# Fitting a minibinder to a DsbA family protein from Kitasatospora

A tyrosine stands out among the charged side chains at this site on the target, a DsbA family protein from Kitasatospora. Around it, helices and loops present a mixture of aspartates, glutamates and lysines.

Target sequence: MTTEASLPRLELWCELQCPDCRTSLDDVRALRERYGDALTIEFRHFPLERHKHAYEAAEAAEEAFAQGQGWPFVEAVLARTEELAERGQELLIEVAAGLGLDTEEIELALVDGRHTLIVDADQAEGKAIGVTGTPTYVVAGQRLDGGQSQEGLRERIVALLEA

Starting binder sequence: SRERAFRLADVMEAALSEPPFEKLREHGEEFASAVRSLLEALESGRASPEELKERFRAVVATKRRLRDHVIDQGDDESAEVVFELILAIHVSL

Predicted structure:
Amino acid sequence: MTTEASLPRLELWCELQCPDCRTSLDDVRALRERYGDALTIEFRHFPLERHKHAYEAAEAAEEAFAQGQGWPFVEAVLARTEELAERGQELLIEVAAGLGLDTEEIELALVDGRHTLIVDADQAEGKAIGVTGTPTYVVAGQRLDGGQSQEGLRERIVALLEA
Amino acid sequence: SRERAFRLADVMEAALSEPPFEKLREHGEEFASAVRSLLEALESGRASPEELKERFRAVVATKRRLRDHVIDQGDDESAEVVFELILAIHVSL
Repeated sequence: MTTEASLPRLELWCELQCPDCRTSLDDVRALRERYGDALTIEFRHFPLERHKHAYEAAEAAEEAFAQGQGWPFVEAVLARTEELAERGQELLIEVAAGLGLDTEEIELALVDGRHTLIVDADQAEGKAIGVTGTPTYVVAGQRLDGGQSQEGLRERIVALLEA
Repeated sequence: SRERAFRLADVMEAALSEPPFEKLREHGEEFASAVRSLLEALESGRASPEELKERFRAVVATKRRLRDHVIDQGDDESAEVVFELILAIHVSL
């Protein structure tokens, strides 16, 4: 008999130039409120290749995670995703500054490539498990596509978490 | 593997010299050259950490320029091929 009583990890495959990823934040917040520390929600990079600034936004997000404010950074950039599409790095630095992050380290991360291998590894893994768009949730071995419709998605995630 | 990365850099350079990719040739050559330069330094076993960092920065910069140019061209099929090659090279490093 298994005696493990932990929730599966929830992965959100996401990129910051994607407006649908902005709407998924409501589900992320609700799931955190429901499960608290029992649920780990992991941000997985999947920059859509046609979005010009999605890749550098992923690099900046990884640095924000390293500085301990990854989710606030992700949320702030997604709230301004149209500005990201137009302003690129300028927006990323502005958001980082507003959160009190070390913006010199963000700028260095975008130049020295310290996070590119992590971002590329995520993207390759996402492709290998069948992720084709964002947002996509992965939980309990199941991939749930959110890019076309998010109706009923939170309920399915809850069902898989509690199965 | 390093051997795979060397081969993929050669494949990219050759592919981007031919239609329909020839407008990407110079950017592809820059990226492939930066990748080979880094790989040669790694293979030598004698490159300083600073030298490796500088060569890696060149890979990052040339990758970004190639990626931006591919996006600006707007040809979805060409872009997919180039992005897959870029990704394959990078994960092989």

The 93-residue binder met this surface with its third and fourth helices. Each round altered the best binder so far, called the current lead. All structures and binding changes described here were predicted by computation, and none was observed experimentally.

## 1. D68E

Binder Asp68, on helix 3, only grazed target Lys52. D68E was predicted to leave binding essentially unchanged and was not kept. The longer glutamate rested against Lys52 but also approached target Glu56, so repulsion may have cancelled the benefit.

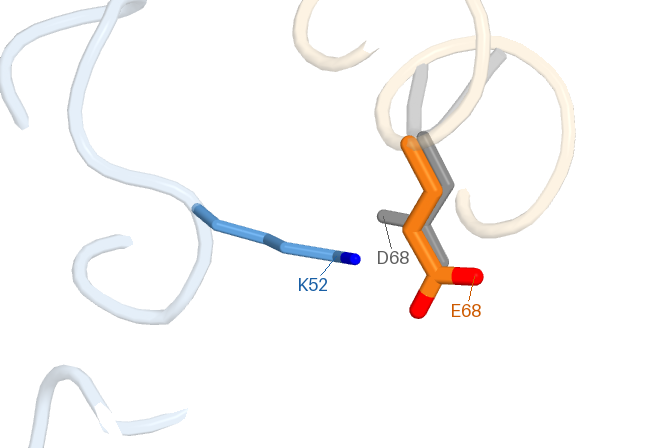
D68E beside target Lys52, with the old side chain gray, the new one orange and target residues blue, as in all the close-ups. Each close-up shows one of several predicted models, with close polar atoms joined by dashes; some don't hold up in repeat predictions, and the text doesn't count them.

## 2. K63R

Binder Lys63, on helix 3, lay against target Tyr55, hydrogen-bonded to it and formed a salt bridge with target Asp120. K63R was predicted to make a better binder, and it became the current lead. Arginine retained the packing and salt bridge without the hydrogen bond, while binder Phe56 gained contact with target Leu117. The gain may have come from this small adjustment in fit.

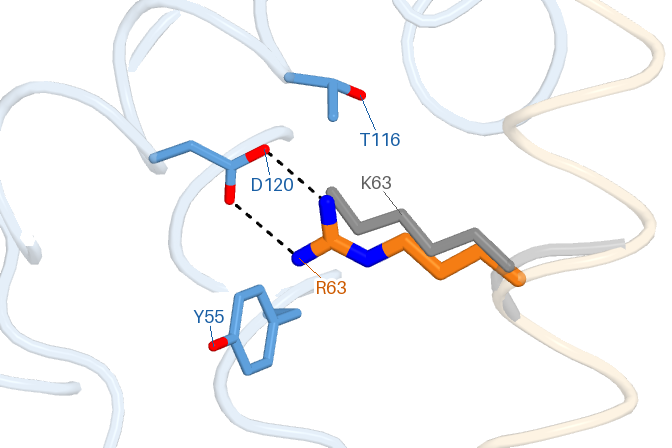
K63R with target Tyr55, Thr116 and Asp120.

## 3. F83Y+E84A

On binder helix 4, Phe83 leaned on target Glu49, and Glu84 paired with target Lys127 while sitting near Glu49. With F83Y+E84A, predicted binding was severely compromised, and the pair was dropped. Tyr83 added a hydrogen bond to the Glu49 backbone, but Ala84 made no lasting contact. Binder Phe56 also lost target Leu117, and binder Arg64 lost its hydrogen bond to the target Leu110 backbone. The interface seemed to have shifted, though neither substitution could be blamed alone.

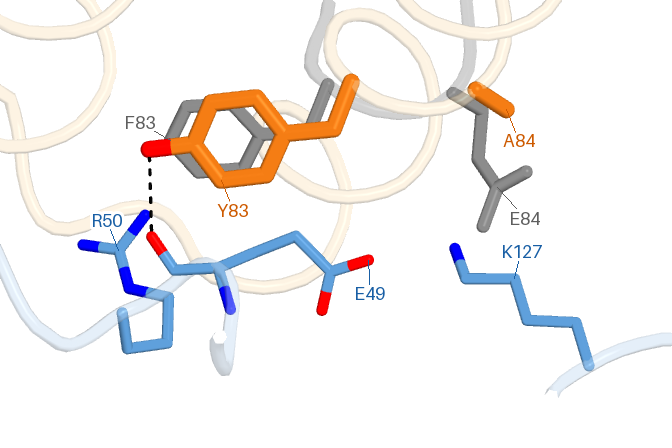
F83Y+E84A with target Glu49, Arg50 and Lys127.

## 4. R57D+L87M

Binder Arg57, on helix 3, rested on target Asp112, while Leu87, on helix 4, touched target Asp120, Gln123 and Lys127. Versus the current lead, R57D+L87M was predicted to be much the weaker binder and was discarded. The complex could not be modelled reliably. An aspartate facing Asp112 would plausibly be repelled, but replacing the leucine may also have mattered.

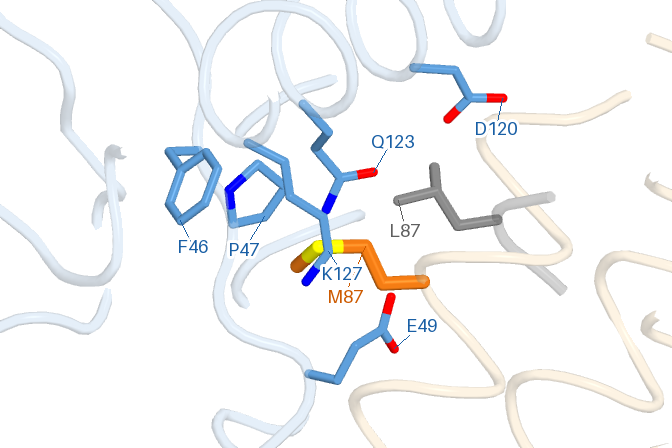
L87M with target Phe46, Pro47, Glu49, Asp120, Gln123 and Lys127.

## 5. R57K

R57K changed only the binder arginine lying against target Asp112. Engagement with the target was predicted to be preserved, and the lead stayed as it was. Lysine made the same contact, suggesting that either long, positive side chain suited this acidic neighbour.

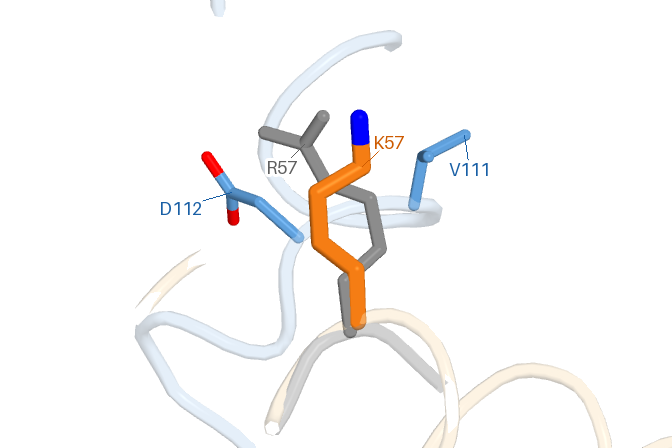
R57K with target Val111 and Asp112.

## 6. F56W+R57H

Binder Phe56, on helix 3, covered target Gly113, Thr116 and Leu117, next to Arg57 on target Asp112. F56W+R57H left predicted binding about the same and was not adopted. Both new rings kept the packing, with Trp56 hydrogen-bonding to the backbone of Gly113 and His57 to that of Asp112. Binder Asp76, however, lost its salt bridge to target Arg50. The patch apparently had room for other rings, without a net gain.

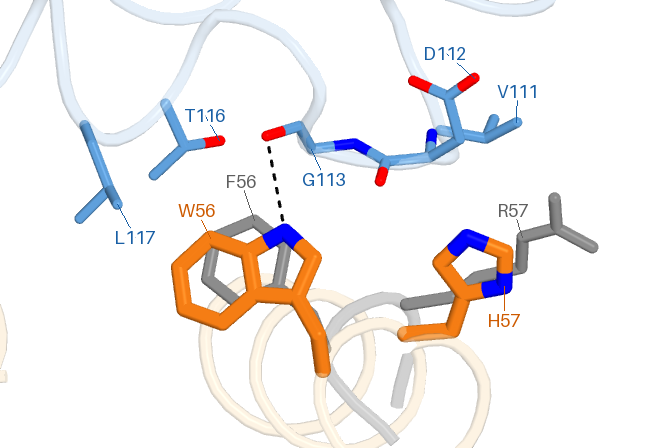
F56W+R57H with target Val111, Asp112, Gly113, Thr116 and Leu117.

## 7. D75T+E80A

Neither Asp75, in a binder loop, nor Glu80, on helix 4, touched the target consistently. Against the current lead, D75T+E80A was predicted to give a poorer binder and was set aside. The replacements made no steady contact either, yet binder Asp76 parted from target Arg50 and binder Phe56 from target Leu117. The effect was presumably indirect, perhaps through loop shape or reduced negative charge near Arg50.

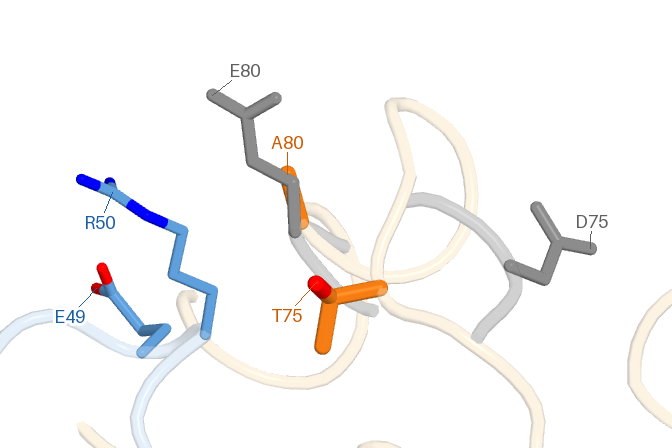
D75T+E80A with target Glu49 and Arg50, the old binder laid onto the new pose.

## 8. H90M

Binder His90, on helix 4, pressed against target Asp120 and hydrogen-bonded to it. With H90M, modelled binding improved greatly, and this variant became the current lead. Methionine kept the packing without the hydrogen bond, and binder Glu84 moved away from both target Glu49 and Lys127. The contacts did not readily explain so large a gain. A flexible, nonpolar side chain may simply have fitted better than a polar ring.

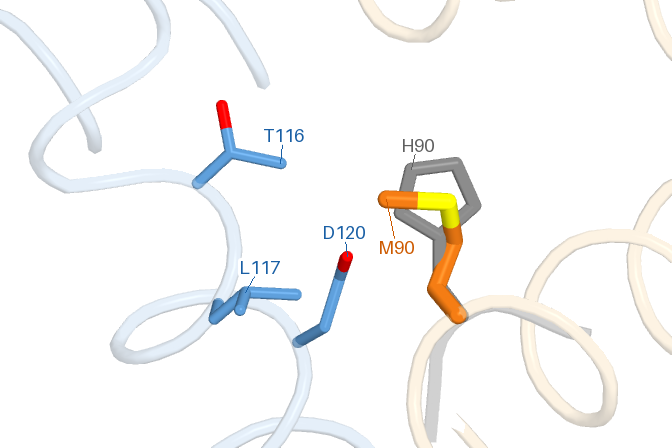
H90M with target Thr116, Leu117 and Asp120.

## 9. D76R

Binder Asp76, on helix 4, formed a salt bridge with target Arg50. Versus the current lead, D76R was predicted to be the weaker binder and was not retained. It put positive charge next to positive charge, the likely cause. Binder Arg67 also left target Tyr55 for hydrogen bonds to the backbone of target His51 and Lys52, which evidently did not compensate.

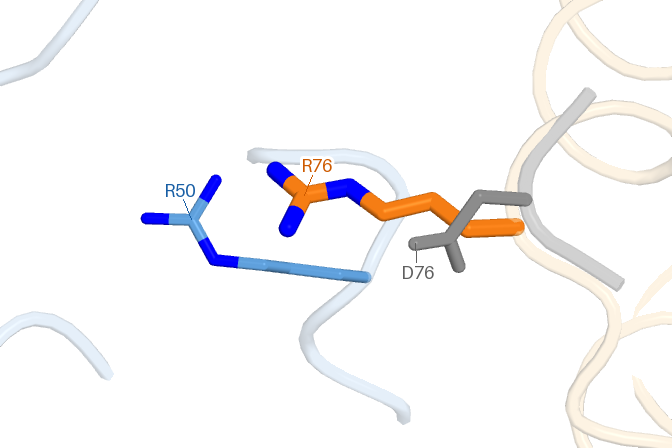
D76R with target Arg50.

## 10. F6R

Binder Phe6, on helix 1, had no persistent target contact. With F6R, engagement was expected to hold steady, and the lead was unchanged. The arginine also stayed clear of the target, probably explaining why so different a side chain mattered so little.

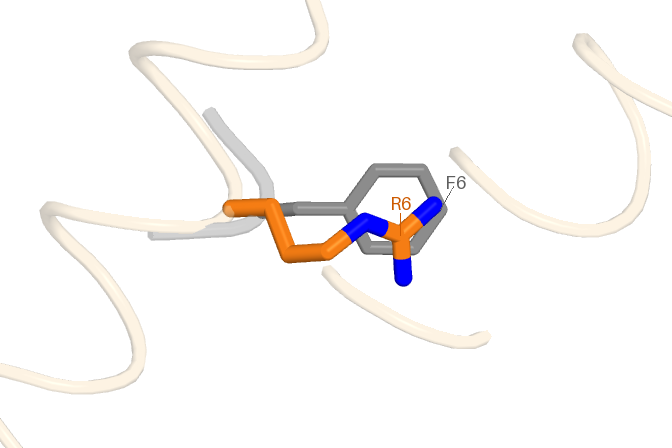
F6R, with no target residue close enough to be drawn.

## 11. R63K

R63K restored lysine where binder Arg63 now packed and hydrogen-bonded with target Tyr55 and paired with target Asp120. It left predicted binding roughly unchanged, so arginine stayed. Lysine reproduced all these interactions. Arginine's earlier advantage did not reappear with Met90 present, suggesting that the shared positive charge and reach mattered most.

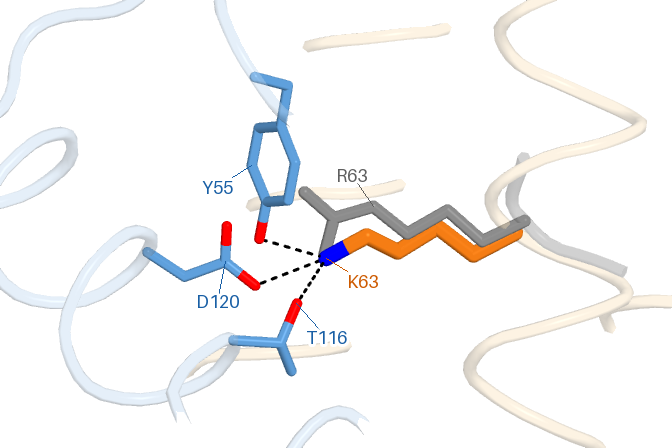
R63K with target Tyr55, Thr116 and Asp120.

## 12. R57E+I71A

On binder helix 3, Arg57 touched target Asp112 and Ile71 touched target Lys52. Against the current lead, R57E+I71A was predicted to give a far poorer binder and was abandoned. Glu57 brought negative charge up against Asp112, Ala71 no longer reached Lys52, and binder Met90 lost target Asp120. Repulsion would fit round 4, but the lost isoleucine packing could equally have contributed.

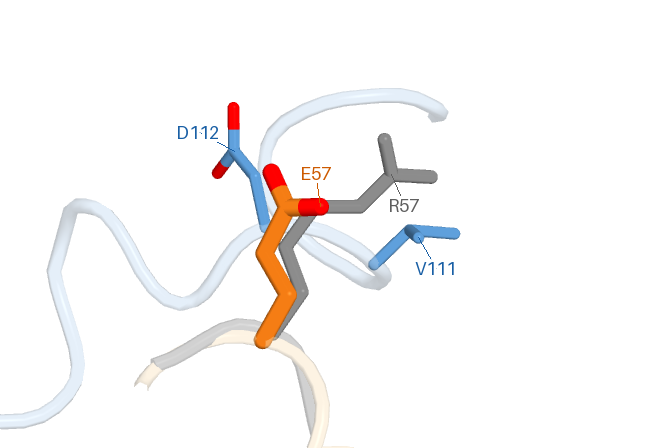
R57E with target Val111 and Asp112.

## 13. A32L+D68Y

Binder Ala32, on helix 2, made no steady target contact, while Asp68 by now lay against target Lys52. With A32L+D68Y, predicted binding improved, and the pair entered the current lead. Tyr68 spread across target Lys52 and Glu56 and hydrogen-bonded to the latter, on which binder Arg64 now also packed. A neutral ring probably suited this mixed-charge spot better than either acid. Leu32 stayed off the target, but its contribution was not tested separately.

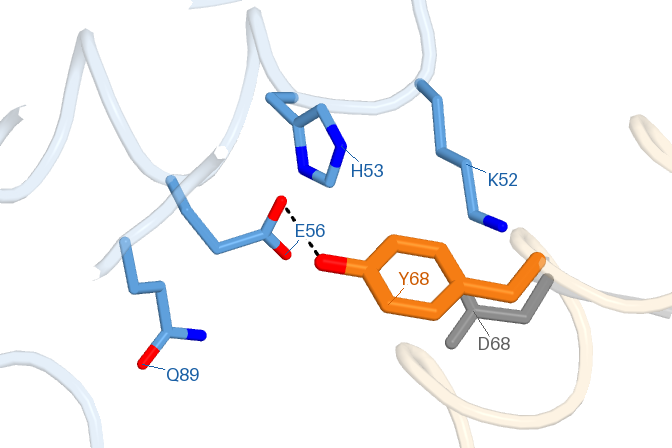
D68Y with target Lys52, His53, Glu56 and Gln89.

## 14. H69T

Binder His69, on helix 3, had no stable partner on the target. The H69T variant was predicted to be about as good a binder as the current lead and was not taken forward. Threonine found no partner either, so this position probably lay outside the binding face.

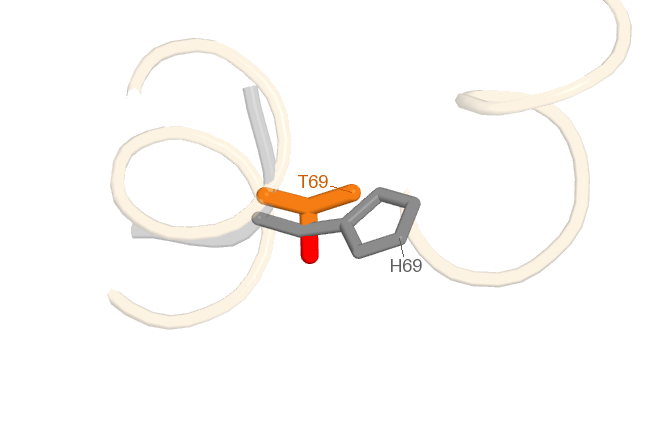
H69T, with no target residue close enough to be drawn.

## 15. R63W

R63W replaced the binder arginine that bridged target Tyr55 and Asp120. Engagement was predicted to be badly impaired, and arginine was retained. No trustworthy arrangement of the complex emerged. Unlike lysine or arginine, tryptophan could not form the salt bridge, and its rigid bulk may have crowded the interface.

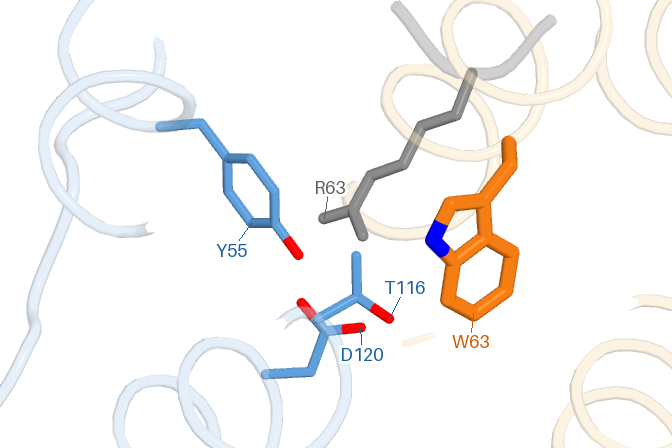
R63W with target Tyr55, Thr116 and Asp120.

## 16. S17A+E84D

Binder Ser17, on helix 1, lacked steady target contacts, while Glu84 was again paired with target Lys127 and close to target Glu49. S17A+E84D left computed binding much as it was and was not kept. Ala17 remained uninvolved and Asp84 had the same neighbours, so the shorter acid appeared to suffice.

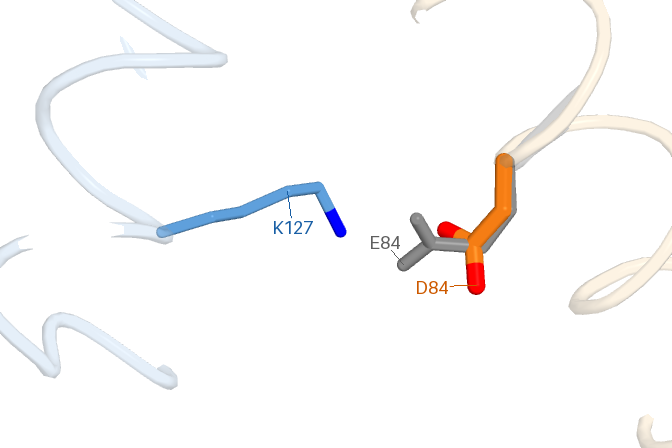
E84D with target Lys127.

## 17. V81T

Binder Val81, on helix 4, did not engage the target consistently. V81T was predicted to give an equivalent binder, and the current lead stood. The similarly shaped threonine made no lasting contact, so its hydroxyl presumably had little to offer the interface.

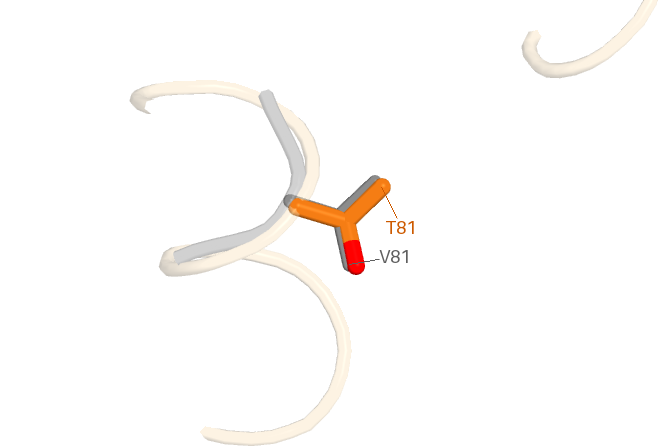
V81T, with no target residue close enough to be drawn.

## 18. A14G

Binder Ala14, on helix 1, lay away from the target. With A14G, predicted binding was practically untouched, and alanine stayed. Glycine made no contact either, and its tendency to loosen helices had no evident effect here.

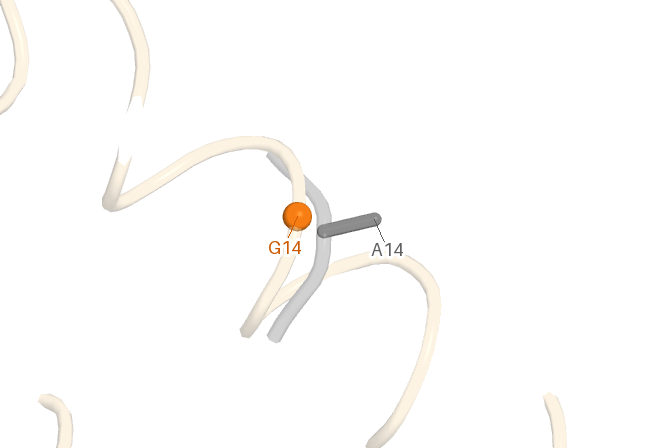
A14G, with no target residue close enough to be drawn.

## What this target wants from a binder

The best design, from round 13, carried A32L+K63R+D68Y+H90M. It had a confidently modelled interface and was predicted to bind far better than the starting binder.

Final binder sequence: SRERAFRLADVMEAALSEPPFEKLREHGEEFLSAVRSLLEALESGRASPEELKERFRAVVATRRRLRYHVIDQGDDESAEVVFELILAIMVSL

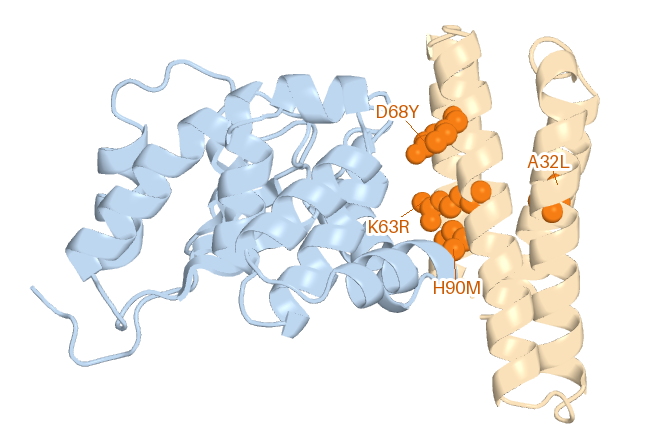
The final complex, target pale blue and binder pale orange, with side chains that differ from the start as orange spheres.

The predictions favored a long, positive side chain at binder position 63, arginine or lysine, spanning target Tyr55 and Asp120. Around that aspartate they favored nonpolar packing, with Met90 giving the clearest single gain alongside Leu87 and Val91. An aromatic ring at 56 covered target Gly113, Thr116 and Leu117, while arginine, lysine or histidine at 57 sat acceptably against target Asp112.

Further along helix 3, the favored design placed Arg64 and Arg67 against target Glu56, with Arg64 also reaching target Glu59. Tyr68, which arrived together with Leu32, joined Ile71 around target Lys52. Binder acids answered the target's positive charges, with Asp72 facing Lys52, Asp76 facing Arg50, and either acid at 84 facing Lys127.

The predictions argued against tryptophan at binder position 63 and arginine at 76. Acids at 57, alanine at 71 or 84, and removal of the acids at 75 and 80 also looked unwise, though these were seen only in paired substitutions. Extra hydrogen bonds alone were no guide to predicted binding, and complementary charge and close fit appeared to count for more.